Side-chain recognition between a nanobody and a bacterial DUF4160 protein

The target is a bacterial DUF4160 domain-containing protein, or possibly one domain of it: MPTVKNISSPYRFFFYSFDCNEPMHVHVQRERMACKFWLEPIALSKNHGFTSKELNTIREIIYNNRNKIVEAWHEHCGEASRSEN

The starting binder is a nanobody of 124 residues: QVQLQESGGGLVQAGGSLKLSCTASGLTFSDYTMGWFRQIARKKREFVASIIVWEDYTNYLDSVKGRFIISRDDAKNTLYLQMNSLKPEDTAVYYCAAGSPDKEGYRPSEYDYWGQGTQVTVSS

The predicted pose of the binder on its target:
């Protein structure tokens, strides 16, 4: 699984191989909690177990690191885009 | 304390169907990537199917795609494998497994918990 470099412990930012067929987003994990945020615009898609306070923290982290996350998305999905021609 | 238990195996004629179940104690399936593997004696476990809980996304071994359906019932904490159009080459011990939800579940190393297995035998 491609992981975006440790942006903010304790959260892990990552992508699945099948994510490239959807609009840009990122998955965020801590322990058994997870969420999915769209990147254009930054908006919550799904939440599993995070509190509203944690989601606000995660959203700020995504906002502050958006360029890094978008760059990682394109690195991850560049081959999938070519496959879909 | 985590236990996975498969059921539903047995002897079936080629072309027939079986539905495997896997139940758990000590974990909640909605927190895990779940998978089915199979093993013929003296061979490595072979990936059959996986379901990624957070995206409700499924993967299949090419040779079973279109014949096998992985599914789950979160209310019953149960994983299923519907096996249709069974062939003698599907004969194996089938295992359910649970692993970290950030994994896509193709490899045995991605799984932390394993069931004891259930035998499926497909006669020609």
């Amino acid at each position: 699984m491609p992981t975006v470099k440790n942006i903010s412990s304790p959260y892990r930012f990552f992508f699945y191989s099948f994510d490239c067929n959807e609009p840009m987003h990122v998955h965020v994990q801590r322990e058994r909690m997870a969420c999915k945020f769209w990147l254009e615009p930054i908006a919550l898609s799904k939440n599993h177990g995070f509190t509203s306070k944690e989601l606000n923290t995660i959203r700020e982290i995504i906002y502050n690191n958006r360029n890094k996350i978008v760059e990682a998305w394109h690195e991850h999905c560049g081959e999938a885009s070519r496959s879909e021609n | 304390q985590v236990q996975l238990q498969e059921s539903g195996g047995g002897l079936v004629q080629a072309g027939g169907s079986l539905k495997l179940s896997c139940t758990a104690s000590g974990l909640t399936f909605s927190d895990y990537t779940m998978g089915w593997f199979r093993q013929i004696a003296r061979k490595k476990r072979e990936f059959v199917a996986s379901i990624i809980v957070w995206e409700d996304y499924t993967n299949y071994l090419d040779s079973v795609k279109g014949r096998f359906i992985i599914s789950r019932d979160d209310a019953k904490n149960t994983l299923y494998l519907q096996m249709n159009s069974l062939k003698p080459e599907d004969t194996a011990v089938y295992y359910c497994a649970a692993g970290s939800p950030d994994k896509e579940g193709y490899r045995p190393s991605e799984y932390d918990y394993w069931g004891q297995g259930t035998q499926v035998t497909v006669s020609s």

The site combines a strand surface with neighbouring loops. The target's strands contribute Arg12, Phe14, His25, His27, Gln29, Met33 to Lys36, Lys46 and His48, and its loops add Met1, Tyr16 to Asp19, Glu22 and Arg32. At the start, the nanobody's CDR1 lies by target Arg32 and His48, CDR2 covers aromatic side chains and reaches the lysines, and CDR3 runs from Arg12 to the loop around Ser17. Residues are numbered sequentially along each chain, not by an antibody scheme.

All structures and effects described here come from a structural model, and they remain plausible predictions that no experiment has checked. Each mutant is made from the running best, initially the starting nanobody, and compared with it.

The first mutant, D31E in CDR1, leaves predicted affinity about the same. Binder Asp31 rests against target Arg32 and hydrogen bonds to His48. The longer glutamate forms a salt bridge with Arg32 but gives up the histidine, and binder Tyr32 loses its hydrogen bond to the same arginine. Gains and losses appear to cancel, and Asp31 stays.

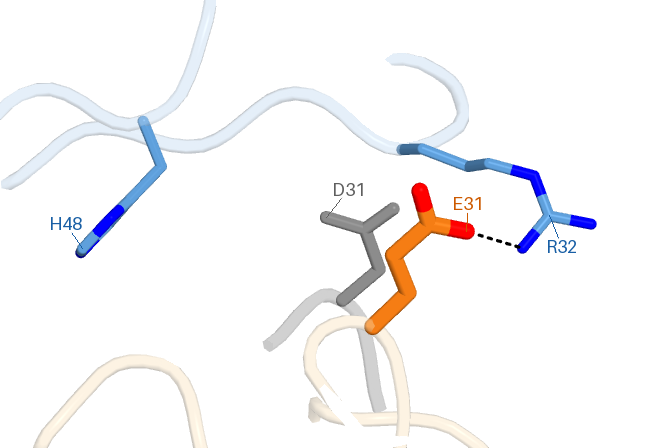
D31E beside target Arg32 and His48, with the old side chain in gray, the new one in orange and target residues in blue. The close-ups each come from a single predicted structure, whose polar contacts are dashed; the discussion ignores those that don't recur across predictions.

With E104F in CDR3, predicted affinity decreases sharply. Binder Glu104 lies along target Met1, Tyr16, Ser17 and Phe18, and hydrogen bonds to both the backbone and the side chain of Ser17. Phenylalanine might seem a good match for the aromatic neighbours, but it cannot make those bonds, and the model finds no reliable placement for the mutant. The glutamate is retained.

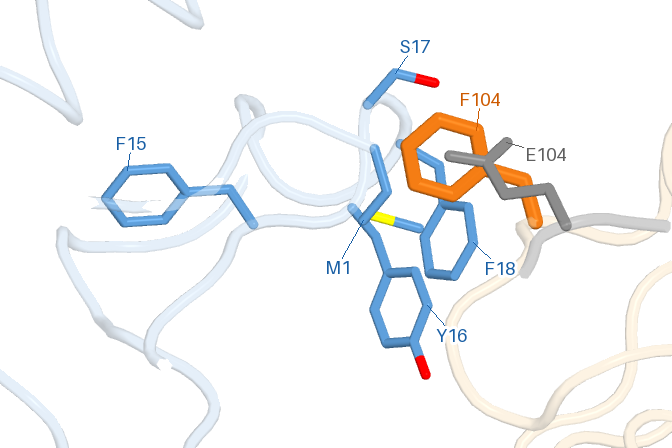
E104F with target Met1, Phe15, Tyr16, Ser17 and Phe18.

The double mutant Y57I/E104K also has much lower predicted affinity. In CDR2 it replaces the ring that touches target Phe18 with a branched aliphatic group. In CDR3 it puts a positively charged hydrogen-bond donor where an acceptor meets Ser17. Either change could be harmful, and with no dependable complex to inspect, their shares cannot be separated. Neither is kept.

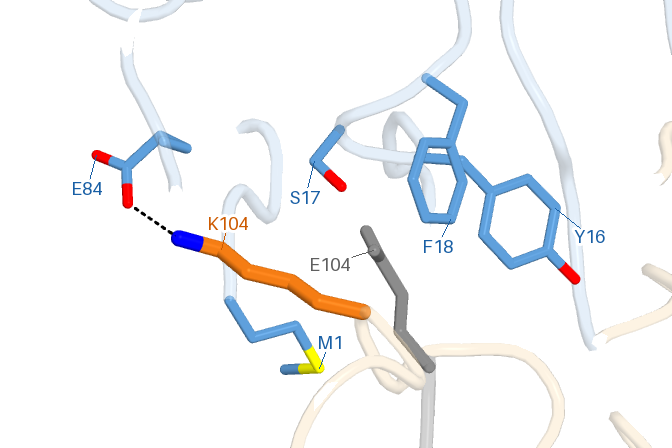
The E104K swap of Y57I/E104K, with target Met1, Tyr16, Ser17, Phe18 and Glu84.

For W54R/D102R, the predicted effect is strongly negative. Binder Trp54 in CDR2 sits against target Phe14, Gln29 and Ala34, while Asp102 in CDR3 touches Phe14 and Gln29 and forms a salt bridge with Arg12. The mutant loses a broad ring and an ion pair, and brings positive charge to a surface already rich in it. That may explain why it cannot be docked convincingly, although neither swap can be blamed alone. Both are discarded.

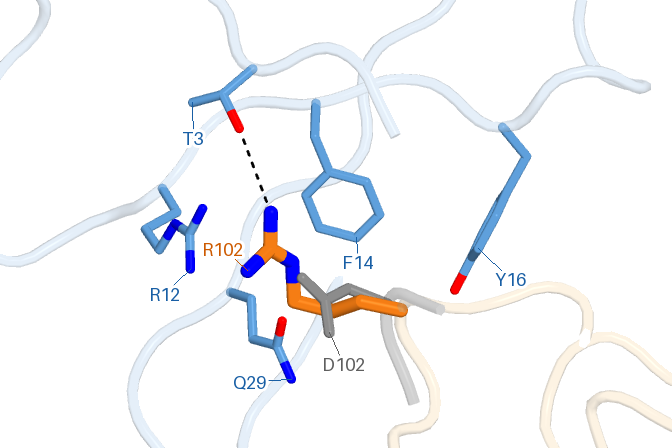
The D102R swap of W54R/D102R, with target Thr3, Arg12, Phe14, Tyr16 and Gln29.

P101A, in CDR3, increases predicted affinity. Proline and alanine make the same backbone hydrogen bond to target Tyr16, so the visible gain lies elsewhere: binder Trp54 now hydrogen bonds to Tyr16 and leans against His27. Removing the proline ring plausibly lets the loops settle differently against the target. This mutant becomes the running best.

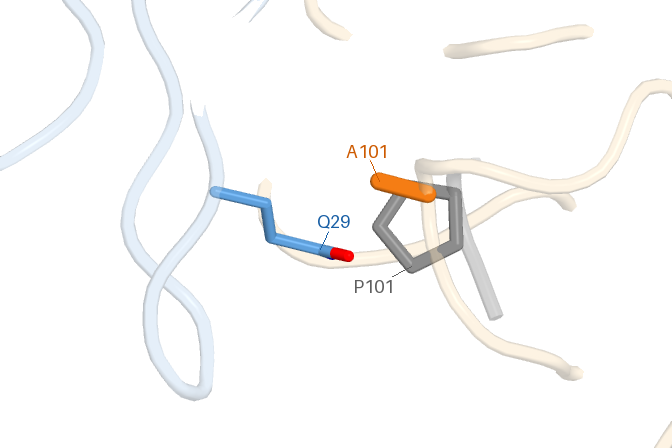
P101A with target Gln29.

Computed binding goes up again with Y57H in CDR2. The smaller histidine ring touches target Phe18 just as tyrosine does, and the contacts offer no explanation for the gain. His57 joins Ala101 in the running best.

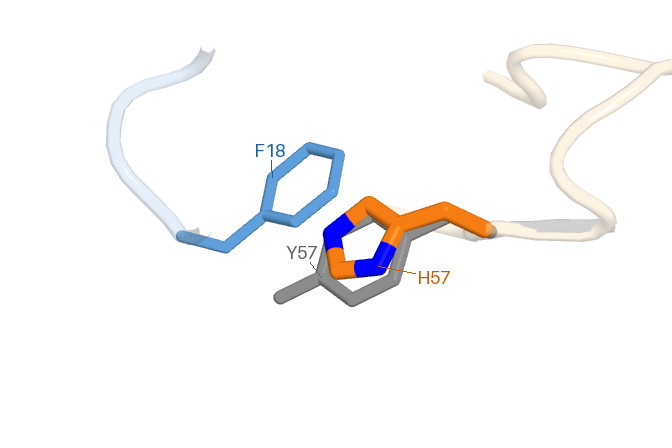
Y57H with target Phe18.

Next comes W54H/E104Q, for which predicted affinity falls steeply. In the running best, binder Trp54 hydrogen bonds to target Tyr16 and spreads across His27, Ala34, Cys35, Lys46 and His48. Histidine offers much less surface for that patch, while glutamine removes the charge beside Ser17. The model gives no trustworthy arrangement, and this pair alone cannot show which loss matters more. The running best is unchanged.

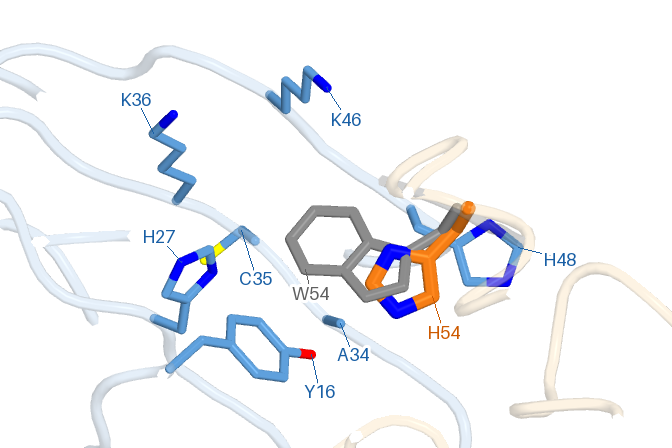
The W54H swap of W54H/E104Q, with target Tyr16, His27, Ala34, Cys35, Lys36, Lys46 and His48.

The CDR2 swap E55I makes computed binding go down a long way. Binder Glu55 at this stage hydrogen bonds to target His27 and forms a salt bridge with Lys46. Isoleucine can do neither, and the mutant has no well-defined binding position. In this particular background the polar links may be needed, or the branched side chain may fit badly. Glu55 remains.

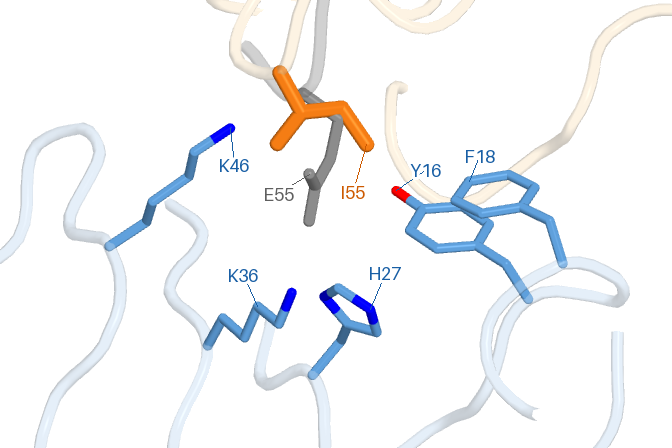
E55I laid onto the earlier design's pose, with target Tyr16, Phe18, His27, Lys36 and Lys46.

W54D gives a far lower predicted affinity. An aspartate might be expected to suit the nearby target lysines, but it is too small to cover the surface from His27 to His48 and cannot donate a hydrogen bond as the indole does. No credible complex emerges. Because this swap is made alone, it shows that the prediction depends on the residue at position 54, probably through its size and shape. The tryptophan stays.

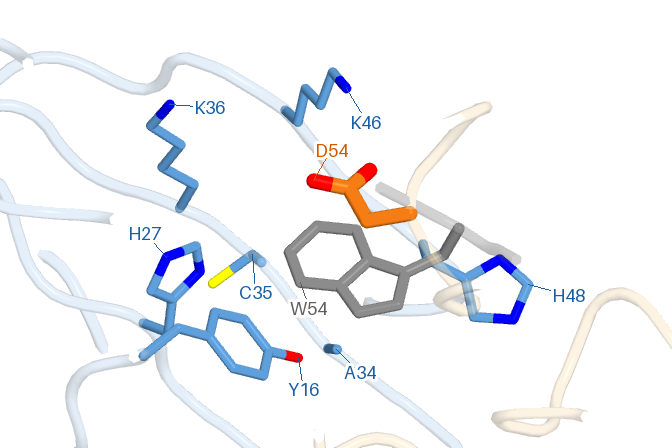
W54D laid onto the earlier design's pose, with target Tyr16, His27, Ala34, Cys35, Lys36, Lys46 and His48.

The predicted effect of A101G is negative. The backbone hydrogen bond to target Tyr16 survives, and binder Glu55 gains contact with that tyrosine, but Trp54 loses touch with Lys46 and Asp102 sits less closely against Arg12. Glycine may leave the loop too loose, where proline may constrain it too much. Alanine is kept.

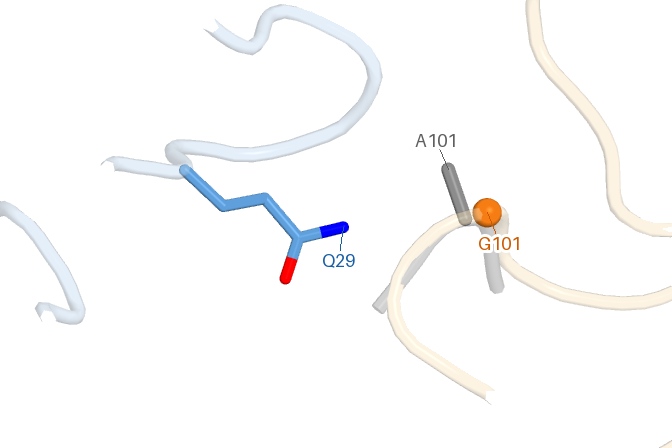
A101G with target Gln29.

With E104Y, computed binding drops heavily. Unlike phenylalanine, tyrosine has a hydroxyl, but it sits at the far end of a bulky ring and is unlikely to reproduce the glutamate's bonds to target Ser17. The model cannot settle on a placement, and the swap is dropped.

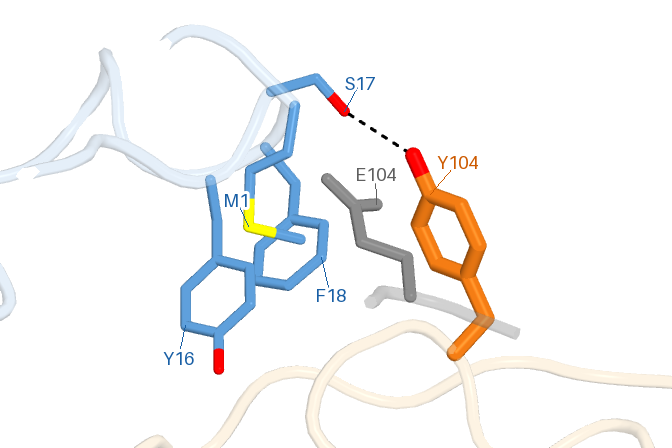
E104Y with target Met1, Tyr16, Ser17 and Phe18.

Predicted affinity is much lower for H57Y/E104A. The first swap restores the tyrosine beside target Phe18, already seen to be less favorable than histidine, and the second cuts away the group that bonds to Ser17. Earlier designs dock well with Tyr57, whereas this one does not, so suspicion falls mainly on the alanine, although it is not tested alone. Neither swap is carried forward.

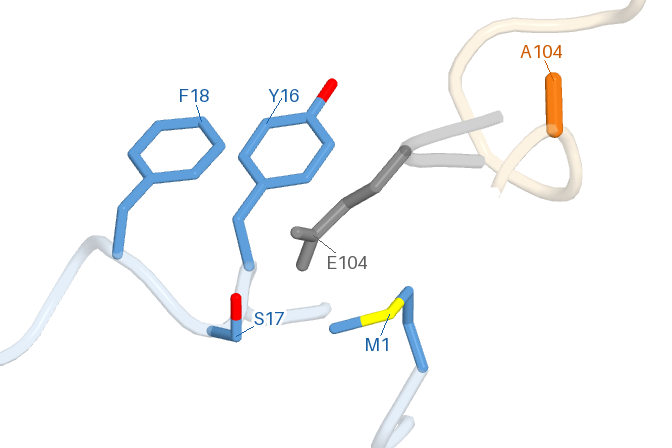
The E104A swap of H57Y/E104A laid onto the earlier design's pose, with target Met1, Tyr16, Ser17 and Phe18.

E104Q on its own decreases predicted affinity by a large margin. Here the complex can be inspected. Glutamine keeps the hydrogen bonds to the backbone and side chain of target Ser17 and still touches Tyr16 and Phe18, but it lies less closely along Met1 and Ser17. Binder Tyr32 gains a hydrogen bond to target Arg32.

Such modest changes hardly account for the size of the loss. The likely inference is that the negative charge matters, since a carboxylate accepts hydrogen bonds more strongly than an amide, and every replacement tried at this position lacks that charge. The result also means that the fall with W54H/E104Q cannot be assigned to the histidine. Glu104 stays.

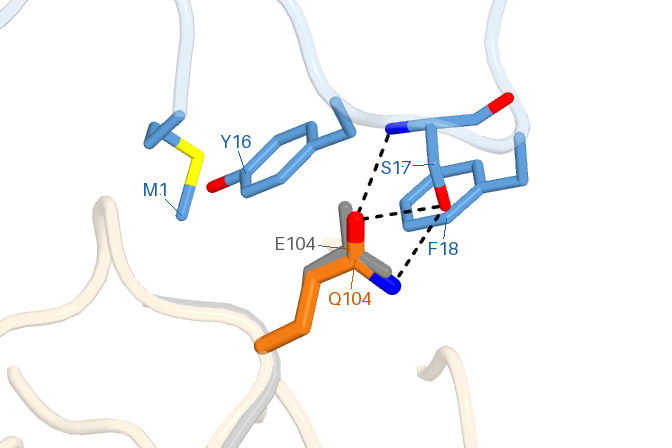
E104Q with target Met1, Tyr16, Ser17 and Phe18.

For E55Y/A101L, predicted affinity is higher. Binder Tyr55 gives up the glutamate's hydrogen bond to target His27 and its salt bridge with Lys46. In exchange it nestles among Tyr16, Phe18, His27 and Lys36, and hydrogen bonds to Lys36. Binder Leu101 keeps the backbone bond to Tyr16 and extends to Gln29, Arg32 and Ala34, which alanine does not reach. Both swaps add contact surface, so this comparison cannot credit either alone. The double mutant becomes the running best.

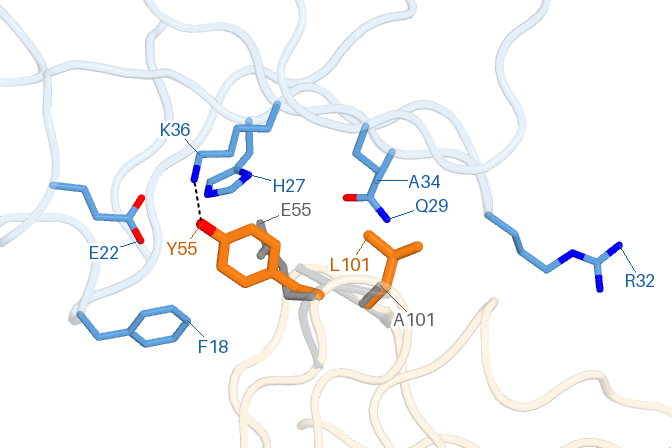
E55Y/A101L with target Phe18, Glu22, His27, Gln29, Arg32, Ala34 and Lys36.

S100G, in CDR3, makes no appreciable difference to computed binding. Binder Ser100 hydrogen bonds to target Gln29, whereas glycine has no lasting contact with the target. Meanwhile binder Tyr32 gains a hydrogen bond to target Arg32, and binder Lys103 no longer sits close to the like charge of Arg12. The serine's bond is either minor or offset by these shifts. Ser100 is retained.

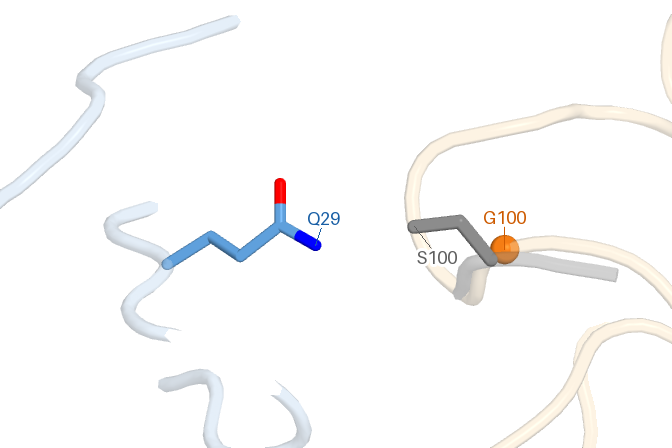
S100G with target Gln29.

Predicted affinity holds roughly steady with Y55L. Leucine still touches target Tyr16, Phe18 and His27, but loses the contact and hydrogen bond with Lys36, and binder Lys103 again moves clear of Arg12. Neither an aromatic ring nor the bond to Lys36 seems essential in this background. The running best keeps its tyrosine.

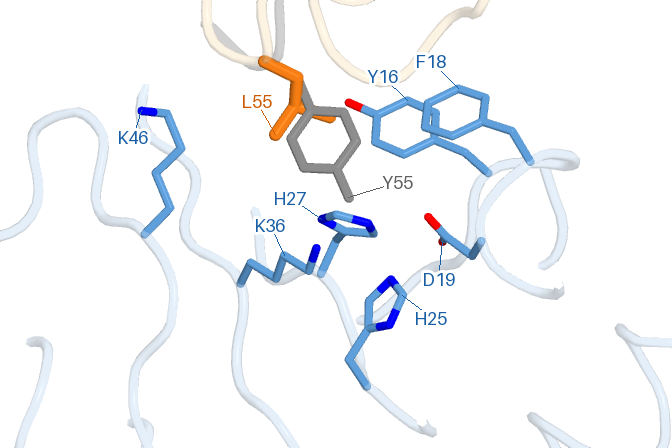
Y55L with target Tyr16, Phe18, Asp19, His25, His27, Lys36 and Lys46.

The predicted effect of T58I in CDR2 is neutral. Neither threonine nor isoleucine makes a persistent contact with the target, so the extra hydrophobic surface has nothing there to cover. The hydrogen bond from binder Tyr32 to target Arg32 reappears without evident benefit, and the swap is not adopted.

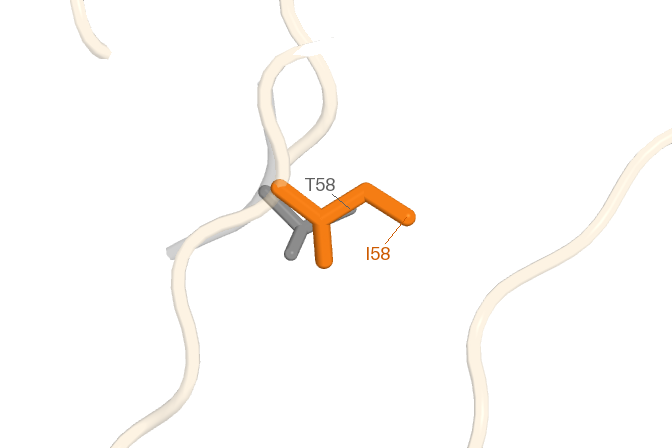
T58I, with no target residue near enough to be drawn.

With Y55T, predicted affinity is essentially unchanged. Threonine only grazes target Tyr16 and Lys46, while binder Trp54 gains a backbone hydrogen bond to Lys46. That so much of the tyrosine's contact can go suggests that Leu101 supplies much of the earlier gain, though it is never tested alone. It may also be why position 55 now tolerates leucine and threonine, when isoleucine fares so poorly alongside Ala101. Tyr55 stays.

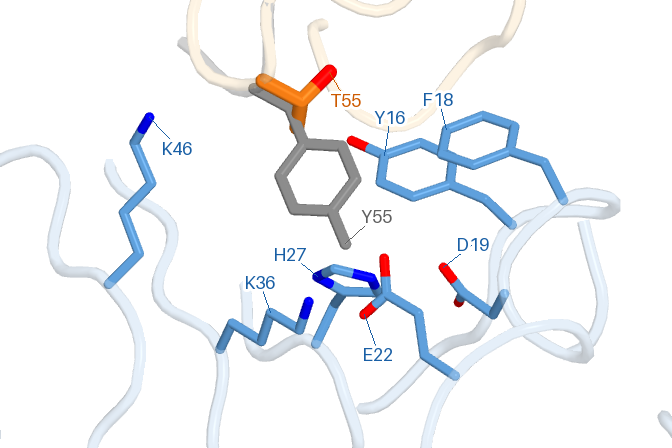
Y55T with target Tyr16, Phe18, Asp19, Glu22, His27, Lys36 and Lys46.

The best design overall is therefore the one reached with E55Y/A101L, which differs from the start by E55Y/Y57H/P101L. Its predicted affinity is far higher than that of the starting nanobody, and its interface is modelled with confidence.

Its sequence is: QVQLQESGGGLVQAGGSLKLSCTASGLTFSDYTMGWFRQIARKKREFVASIIVWYDHTNYLDSVKGRFIISRDDAKNTLYLQMNSLKPEDTAVYYCAAGSLDKEGYRPSEYDYWGQGTQVTVSS

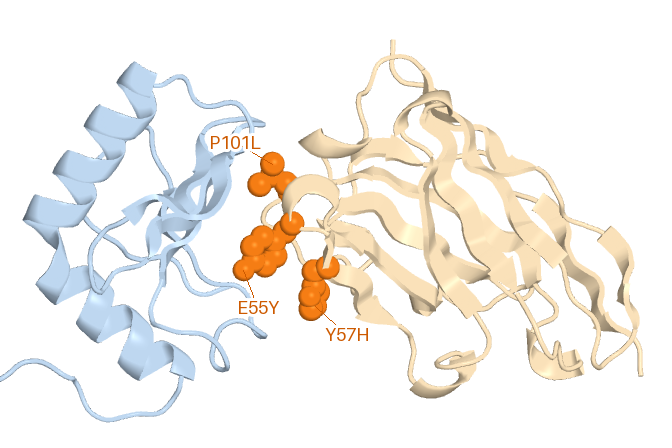
The whole final complex, with the target in pale blue, the binder in pale orange and the side chains that differ from the start as orange spheres.

The predictions favor a binder anchored by Glu104 and Trp54. Position 104 calls for a carboxylate that reaches target Ser17, and even the closely similar amide is a poor substitute. Position 54 appears to need a large ring that covers target His27, Ala34, Cys35, Lys46 and His48 while bonding to Tyr16. At binder position 101, the favored design keeps the backbone bond to Tyr16 and extends a leucine toward target Gln29, Arg32 and Ala34. At position 57, histidine is preferred to tyrosine beside target Phe18.

Binder Asp102 is worth keeping opposite target Arg12, although its role is not isolated, and either acid serves at position 31 beside target Arg32. Positions 58 and 100 accept the swaps tried, and with Leu101 present, position 55 takes tyrosine, leucine or threonine about equally well. The predictions argue against replacing Glu104, shrinking Trp54, placing arginines at both 54 and 102, using proline or glycine at 101, and putting isoleucine at 55 while position 101 is alanine.